Client: The site on bacterial YCII protein mixes charged side chains with greasy ones, where a strand runs beside a helix. How does a nanobody cover the greasy parts without stranding the charges?

The target is: MKFAVIIEYGPDKQEVKAHHPAHREYLHRFLENGQLRAAGSFAEDAGSLWILDAEGADAVDKIVKSHPYVKAGVLSKWEIWPMAFWMAQEAMDAS

The starting nanobody is: QVQLVESGGGSVQAGGSLRLSCAASGVVSRIDTMGWFRQAPGKQREFVAAIEVGSGSTYYADSVKGRFTITRDNAKNTMYLQMDSLKPEDTAVYYCNAQVQIGPGRYEVYWGQGTQVTVSS

Modelled complex:
């Protein structure tokens, strides 16, 4: 099942940037194992969106809570939404 | 709606101890995780310790492992940070925060106002 993870960065954008290498490395592991279906950053450093394939909401919750941004306290908010429908272009975006 | 109030800060000589408290009020039944962060003058805020309310699991920064202990009194909705073997490098404003579940899979972060800890050599 697919889940949308919506991340809102906190006000300290420099601290978010400082943890960006760890964030990229963390997400790359899920890209390599096929769980991360898509990821992108919102404009104006507002946050990011991740699309994860997982067995259930509890699995996604653990992935998010272990993320370097959550541990560093640089997020204002995050949300996990189960997706009832998914449509994507089959090209390179679906990796 | 969660308010956090830190207390227990103060001045102490190196090697001494302090205990910080973070009292939570408001919709406290939805608090998922509470934590401590600190910011020294001219430095970025850094993680100190956290506790998960449900599991009781604790996490510490390497710089404080073995010296600081985080605990929580569920009945009082109060988190504590016991700080032993204090060093001048521990001098900072200490902030507590709470990660609050506002709905299924949805979390917001709330911060306290901070309490000053000063460790003199």
């Amino acid at each position: 099942m697919k889940f949308a993870v919506i991340i809102e960065y906190g006000p300290d954008k420099q601290e978010v940037k400082a943890h960006h290498p760890a964030h990229r490395e963390y997400l790359h592991r899920f890209l390599e194992n096929g769980q991360l279906r898509a990821a992108g950053s919102f404009a104006e450093d507002a946050g990011s969106l991740w699309i994860l394939d997982a067995e259930g909401a509890d699995a996604v919750d653990k992935i998010v809570k272990s993320h370097p941004y959550v541990k560093a306290g640089v997020l204002s908010k995050w949300e996990i939404w189960p997706m009832a429908f998914w449509m994507a272009q089959e090209a390179m975006d679906a990796s | 709606q969660v308010q956090l109030v830190e207390s227990g800060g103060g001045s102490v000589q190196a090697g001494g101890s302090l205990r910080l408290s973070c009292a939570a009020s408001g919709v406290v039944s939805r608090i998922d995780t509470m934590g401590w962060f600190r910011q020294a003058p001219g430095k970025q805020r850094e993680f100190v310790a956290a506790i998960e309310v449900g599991s009781g699991s604790t996490y510490y920064a390497d710089s404080v492992k073995g010296r600081f202990t985080i605990t929580r009194d569920n009945a009082k909705n109060t988190m504590y940070l016991q700080m032993d073997s204090l060093k001048p490098e521990d001098t900072a404003v200490y902030y507590c925060n709470a990660q609050v579940q506002i709905g299924p899979g949805r979390y917001e972060v709330y911060w306290g106002q901070g309490t000053q800890v000063t460790v003199s050599s």

Consultant: That depends on each side chain's neighbours. The structures and binding effects here are plausible, but they are computed, not measured. Numbering is sequential along each chain, with no antibody scheme.

At the start, the binder's CDR3 loop pairs backbone to backbone with the target strand spanning Ser76 to Ile80. Binder Asp32, in CDR1, reaches the target helix, while framework residues meet target Glu15, Ala72 and Gly73. Each candidate makes swaps in the incumbent, the best design so far, and is compared with it.

Client: What do p.Asp32Trp and p.Gly105Tyr do together?

Consultant: The candidate scores above the start and becomes the incumbent. Trp32 trades a salt bridge with target Lys65 for packing against Lys65, Val70 and Trp78. In CDR3, Tyr105 keeps glycine's backbone bond to target Ile80, adds contact with Ala57, Asp58, Asp61 and Ile80, and hydrogen-bonds to Asp58. Binder Arg106 loses touch with target Trp81. The added aromatic surface probably helps, though neither swap is isolated.

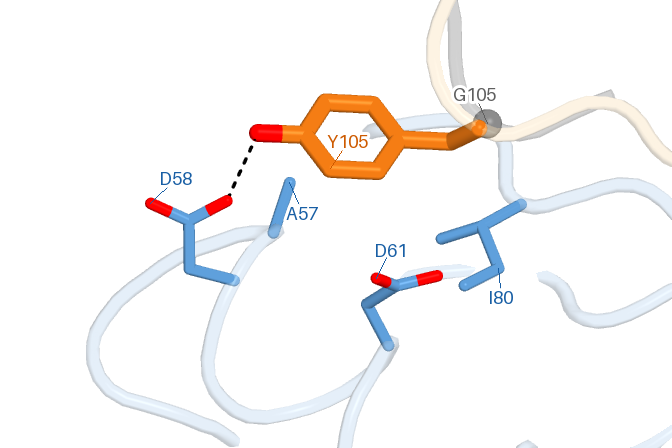
The swap p.Gly105Tyr beside target Ala57, Asp58, Asp61 and Ile80, with the old side chain gray, the new one orange and target residues blue. The close-ups each come from a single predicted structure, whose polar contacts are dashed; a bond that most other predictions lack is treated as absent in the text.

Client: And p.Trp32Gln with p.Val109Tyr?

Consultant: Predicted affinity is far lower. In the incumbent, CDR3's Val109 rests against target Leu75 and Ser76, bonding to Ser76 through the backbone. The candidate has no reliable modelled placement, so lost tryptophan packing and crowding by tyrosine are only possibilities.

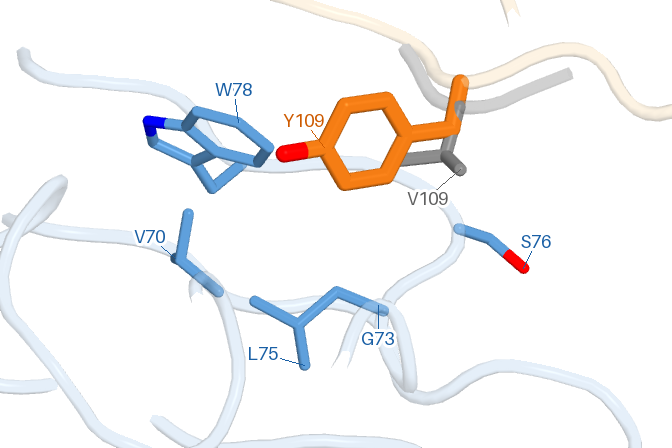
The swap p.Val109Tyr near target Leu75, Ser76 and Trp78.

Client: How about p.Val28Ile and p.Ser29Pro in CDR1?

Consultant: This pair is predicted to bind better, and both carry forward. Neither position touches the target consistently, before or after, although binder Arg106 regains target Trp81. Proline might stiffen the loop, but the contacts offer no clear explanation.

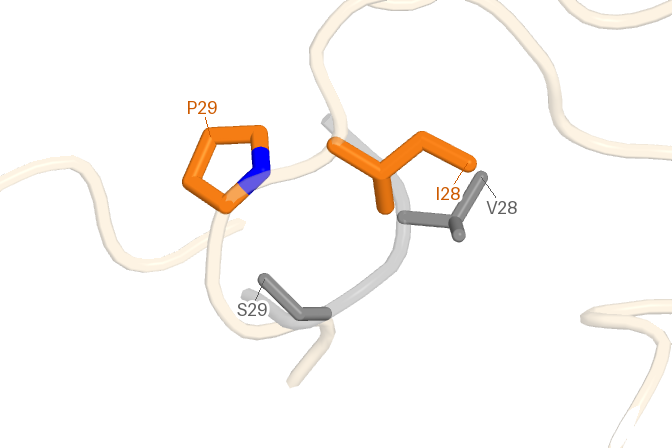
The swaps p.Val28Ile and p.Ser29Pro, with no target residue close enough to draw.

Client: What about p.Arg106Asn plus p.Val109Phe?

Consultant: That scores far below the incumbent. Arg106, in CDR3, lies against target Glu79 and Trp81, which asparagine may be too short to cover. Phenylalanine also adds bulk beside the strand. With the binding arrangement uncertain, neither swap can be singled out.

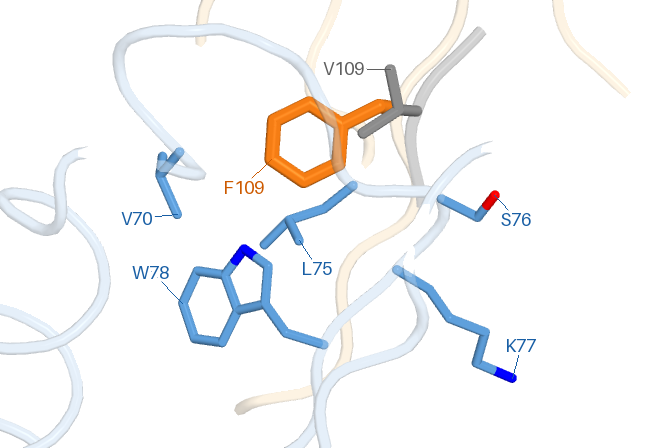
The swap p.Val109Phe near target Leu75, Ser76 and Lys77.

Client: And p.Val109Leu alone?

Consultant: It is predicted to bind far worse. Leucine keeps the backbone bond to target Ser76 and the contact with Leu75, but its packing shifts from Ser76 to Gly73. I infer that valine's compact, beta-branched shape suits this strand pairing, and that being hydrophobic is not enough.

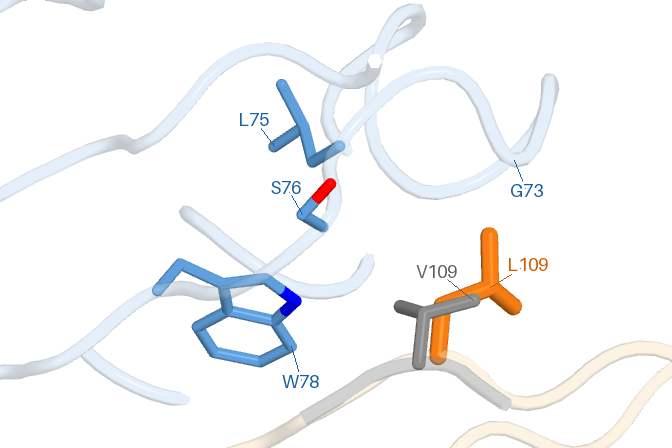
The swap p.Val109Leu beside target Gly73, Leu75 and Ser76.

Client: How do p.Tyr105Trp and p.Val109Pro fare?

Consultant: They score far below the incumbent. No dependable complex emerges, leaving only chemical inference. Proline lacks the backbone NH that strand pairing uses, which could disrupt the link to target Ser76, and tryptophan lacks tyrosine's hydroxyl for target Asp58.

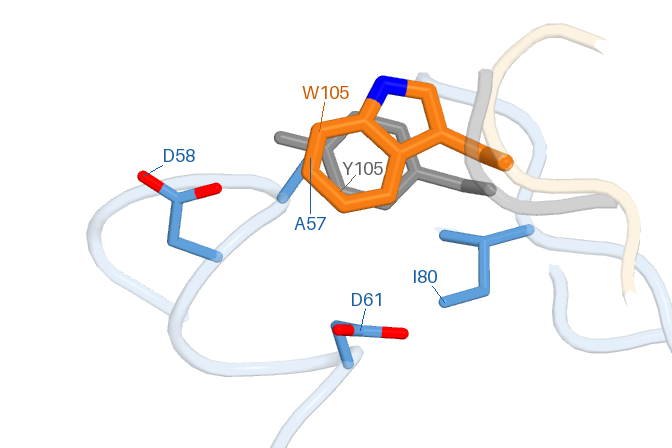
The swap p.Tyr105Trp near target Ala57, Asp58, Asp61 and Ile80.

Client: Suppose p.Tyr105Trp comes with p.Tyr107Phe, also in CDR3?

Consultant: Predicted affinity is much lower. Both rings keep their packing and backbone bonds, with Phe107 still against target Lys65 and Trp78. However, position 105 loses its hydrogen bond to target Asp58, and 107 loses those to Asp61 and Lys65. This suggests the hydroxyls matter on this charged helix, though their shares cannot be separated.

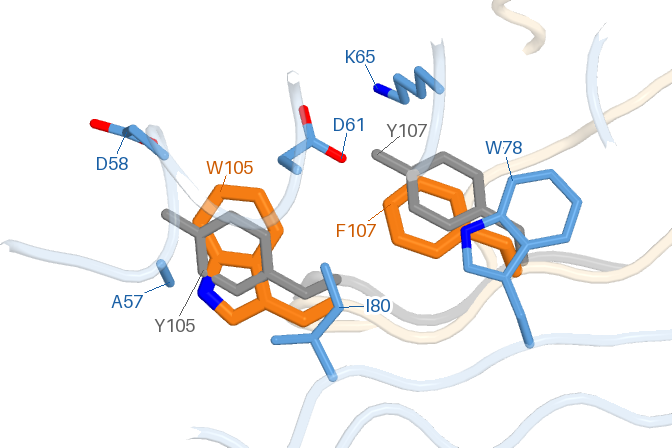
The swaps p.Tyr105Trp and p.Tyr107Phe near target Asp58, Asp61, Lys65 and Trp78.

Client: What happens with p.Trp32Gln and p.Tyr105Glu?

Consultant: The candidate is predicted to bind much worse. Where it would sit is unclear. It gives up the rings covering target Val70, Trp78 and Ile80, and glutamate would bring negative charge toward target Asp58 and Asp61. Either could contribute.

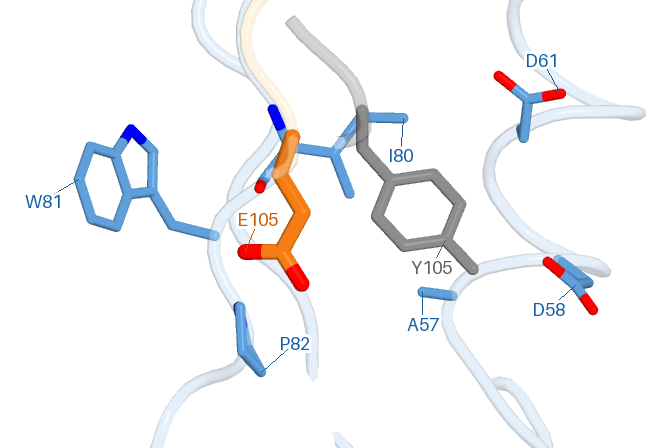
The swap p.Tyr105Glu near target Asp58, Asp61 and Ile80.

Client: And p.Tyr105Val with p.Arg106Asn?

Consultant: This combination scores far below the incumbent. Its docking is too uncertain for contacts to be read. Both side chains shrink, plausibly sacrificing Tyr105's reach to the target helix and Arg106's cover of target Glu79 and Trp81.

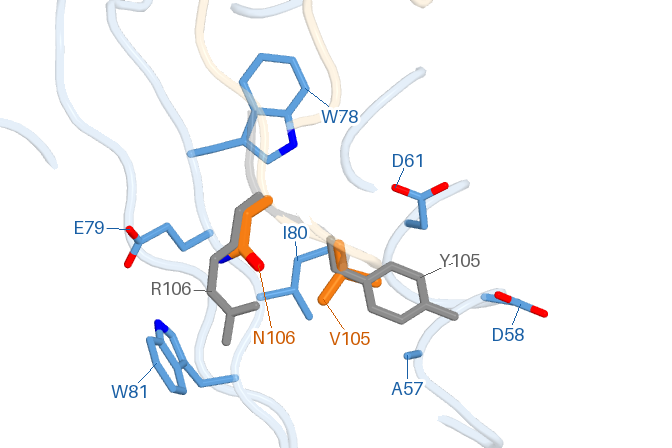
The swaps p.Tyr105Val and p.Arg106Asn near target Asp58, Glu79, Ile80 and Trp81.

Client: What does p.Gln99Ile do in CDR3?

Consultant: Predicted affinity is higher, so this becomes the incumbent. Like glutamine, isoleucine leans on target Trp78, but it offers that ring a wholly nonpolar partner, which probably fits better. Binder Tyr107 also gains packing against target Asp61, and binder Glu108 forms a salt bridge with target Lys77.

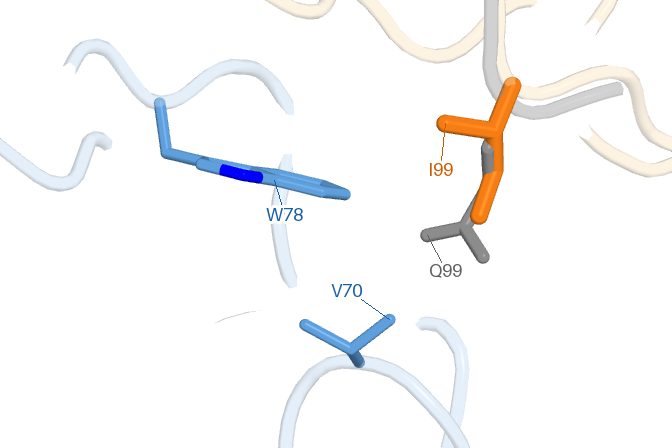
The swap p.Gln99Ile near target Val70 and Trp78.

Client: How about p.Trp32Asp together with p.Ile99Asp?

Consultant: The pair scores below the incumbent. Asp32 restores the salt bridge to target Lys65 but gives up tryptophan's packing, while Asp99 still touches target Trp78. Binder Val109 picks up Trp78, and Tyr107 stops packing against target Asp61. Carboxylates seem poor partners for this greasy patch.

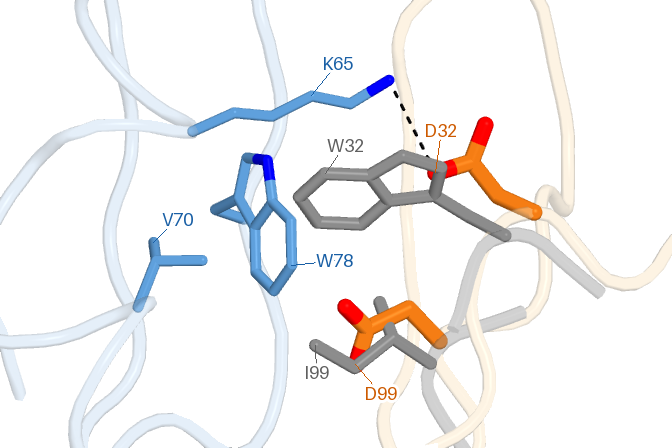
The swaps p.Trp32Asp and p.Ile99Asp near target Lys65, Val70 and Trp78.

Client: And p.Tyr107His?

Consultant: Histidine is predicted to bind worse. It keeps the backbone pairing, packs against target Lys65 and Trp78, and hydrogen-bonds to both, but loses all contact with Asp61. The smaller ring apparently cannot span what tyrosine does.

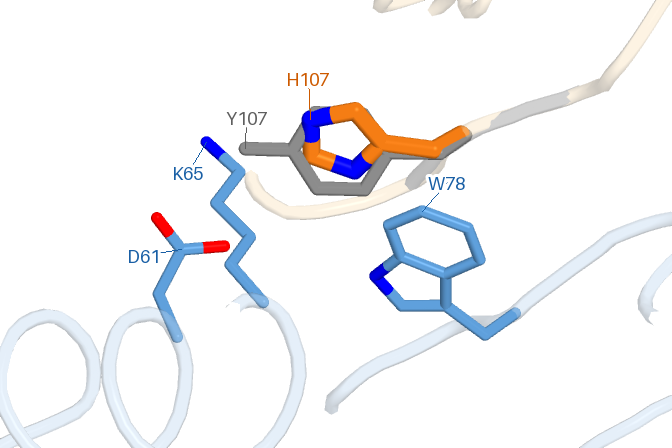
The swap p.Tyr107His near target Asp61, Lys65 and Trp78.

Client: What about p.Glu108Ile in CDR3?

Consultant: It scores about level with the incumbent, which stays. Isoleucine still lies against target Lys77 but cannot form glutamate's salt bridge. That charge pair may contribute little, or nonpolar contact with lysine's carbon chain may compensate.

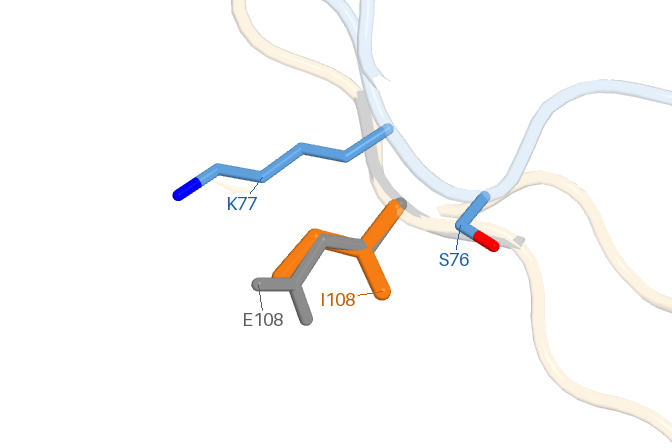
The swap p.Glu108Ile beside target Ser76 and Lys77.

Client: And p.Tyr105Lys with p.Tyr107Asn?

Consultant: Predicted affinity is far lower. Both keep their backbone bonds, but Lys105 touches only target Ile80, making no salt bridge to the nearby aspartates. Asn107 hydrogen-bonds to target Asp61 and touches Trp78, yet loses Lys65. Binder Trp32 also leaves Trp78, and Glu108 loses its salt bridge. Polar groups without the rings seem insufficient.

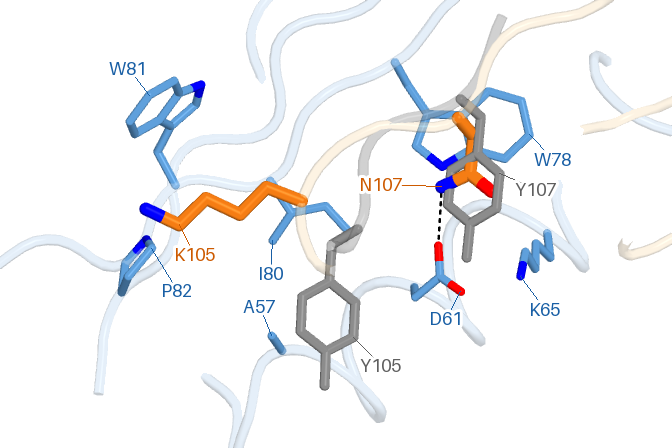
The swaps p.Tyr105Lys and p.Tyr107Asn near target Asp61, Lys65, Trp78 and Ile80.

Client: How does p.Tyr107Gln fare alone?

Consultant: It scores far below the incumbent, and no trustworthy placement is found. Glutamine can hydrogen-bond but has no aromatic face for target Lys65 and Trp78. Since histidine costs less, a ring probably matters here.

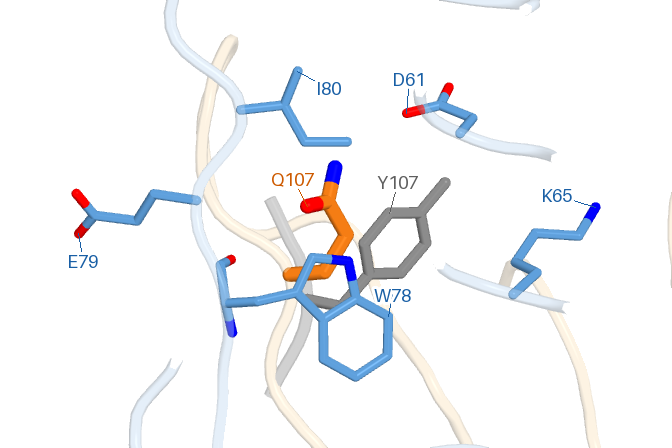
The swap p.Tyr107Gln near target Asp61, Lys65 and Trp78.

Client: What about p.Trp32Asp with p.Tyr105Gly?

Consultant: These reversions are predicted to bind worse. Asp32 pairs with target Lys65 again, Gly105 keeps only its backbone bond to Ile80, and binder Glu108 loses its salt bridge. The result supports the value of the aromatic pair without ranking its members.

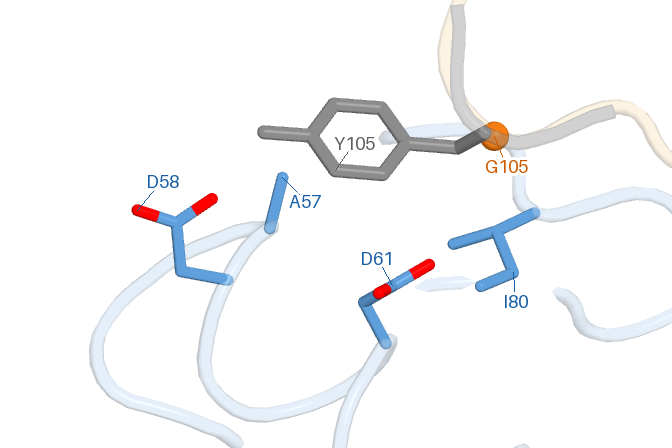
The swap p.Tyr105Gly near target Ala57, Asp58, Asp61 and Ile80.

Client: Which design comes out best overall?

Consultant: The one carrying p.Val28Ile, p.Ser29Pro, p.Asp32Trp, p.Gln99Ile and p.Gly105Tyr. It is predicted to bind far better than the start, with a confidently modelled interface.

Its sequence is: QVQLVESGGGSVQAGGSLRLSCAASGVIPRIWTMGWFRQAPGKQREFVAAIEVGSGSTYYADSVKGRFTITRDNAKNTMYLQMDSLKPEDTAVYYCNAIVQIGPYRYEVYWGQGTQVTVSS

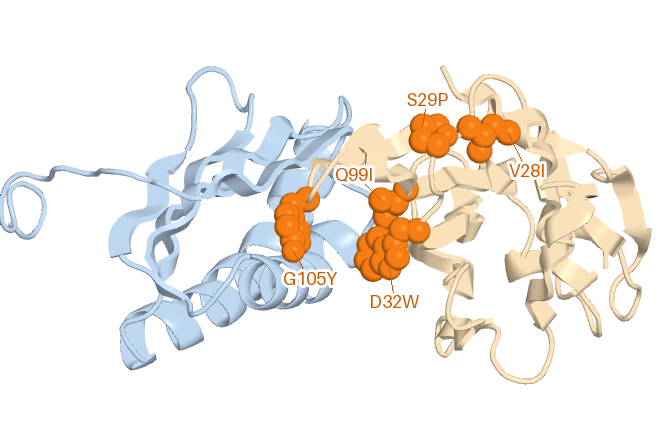
The whole final complex, with the target pale blue, the binder pale orange and side chains that differ from the start as orange spheres.

Client: So what does this target want from a binder?

Consultant: The predictions favor a CDR3 whose backbone pairs with target Ser76, Trp78 and Ile80 through binder positions 109, 107 and 105. They favor compact valine at 109 and tyrosine at 105 and 107, where rings supply packing and hydroxyls can meet target Asp58, Asp61 and Lys65. Around target Trp78, they favor hydrophobic cover from binder Trp32 and Ile99.

The evidence for Trp32, Tyr105, Arg106, Ile28 and Pro29 comes only from paired swaps, so it is less specific. Binder position 108 accepts either glutamate or isoleucine.

The predictions argue against enlarging 109, removing the ring at 107, dropping both tyrosine hydroxyls, or placing acids at 32 and 99 together, even when that gains a salt bridge.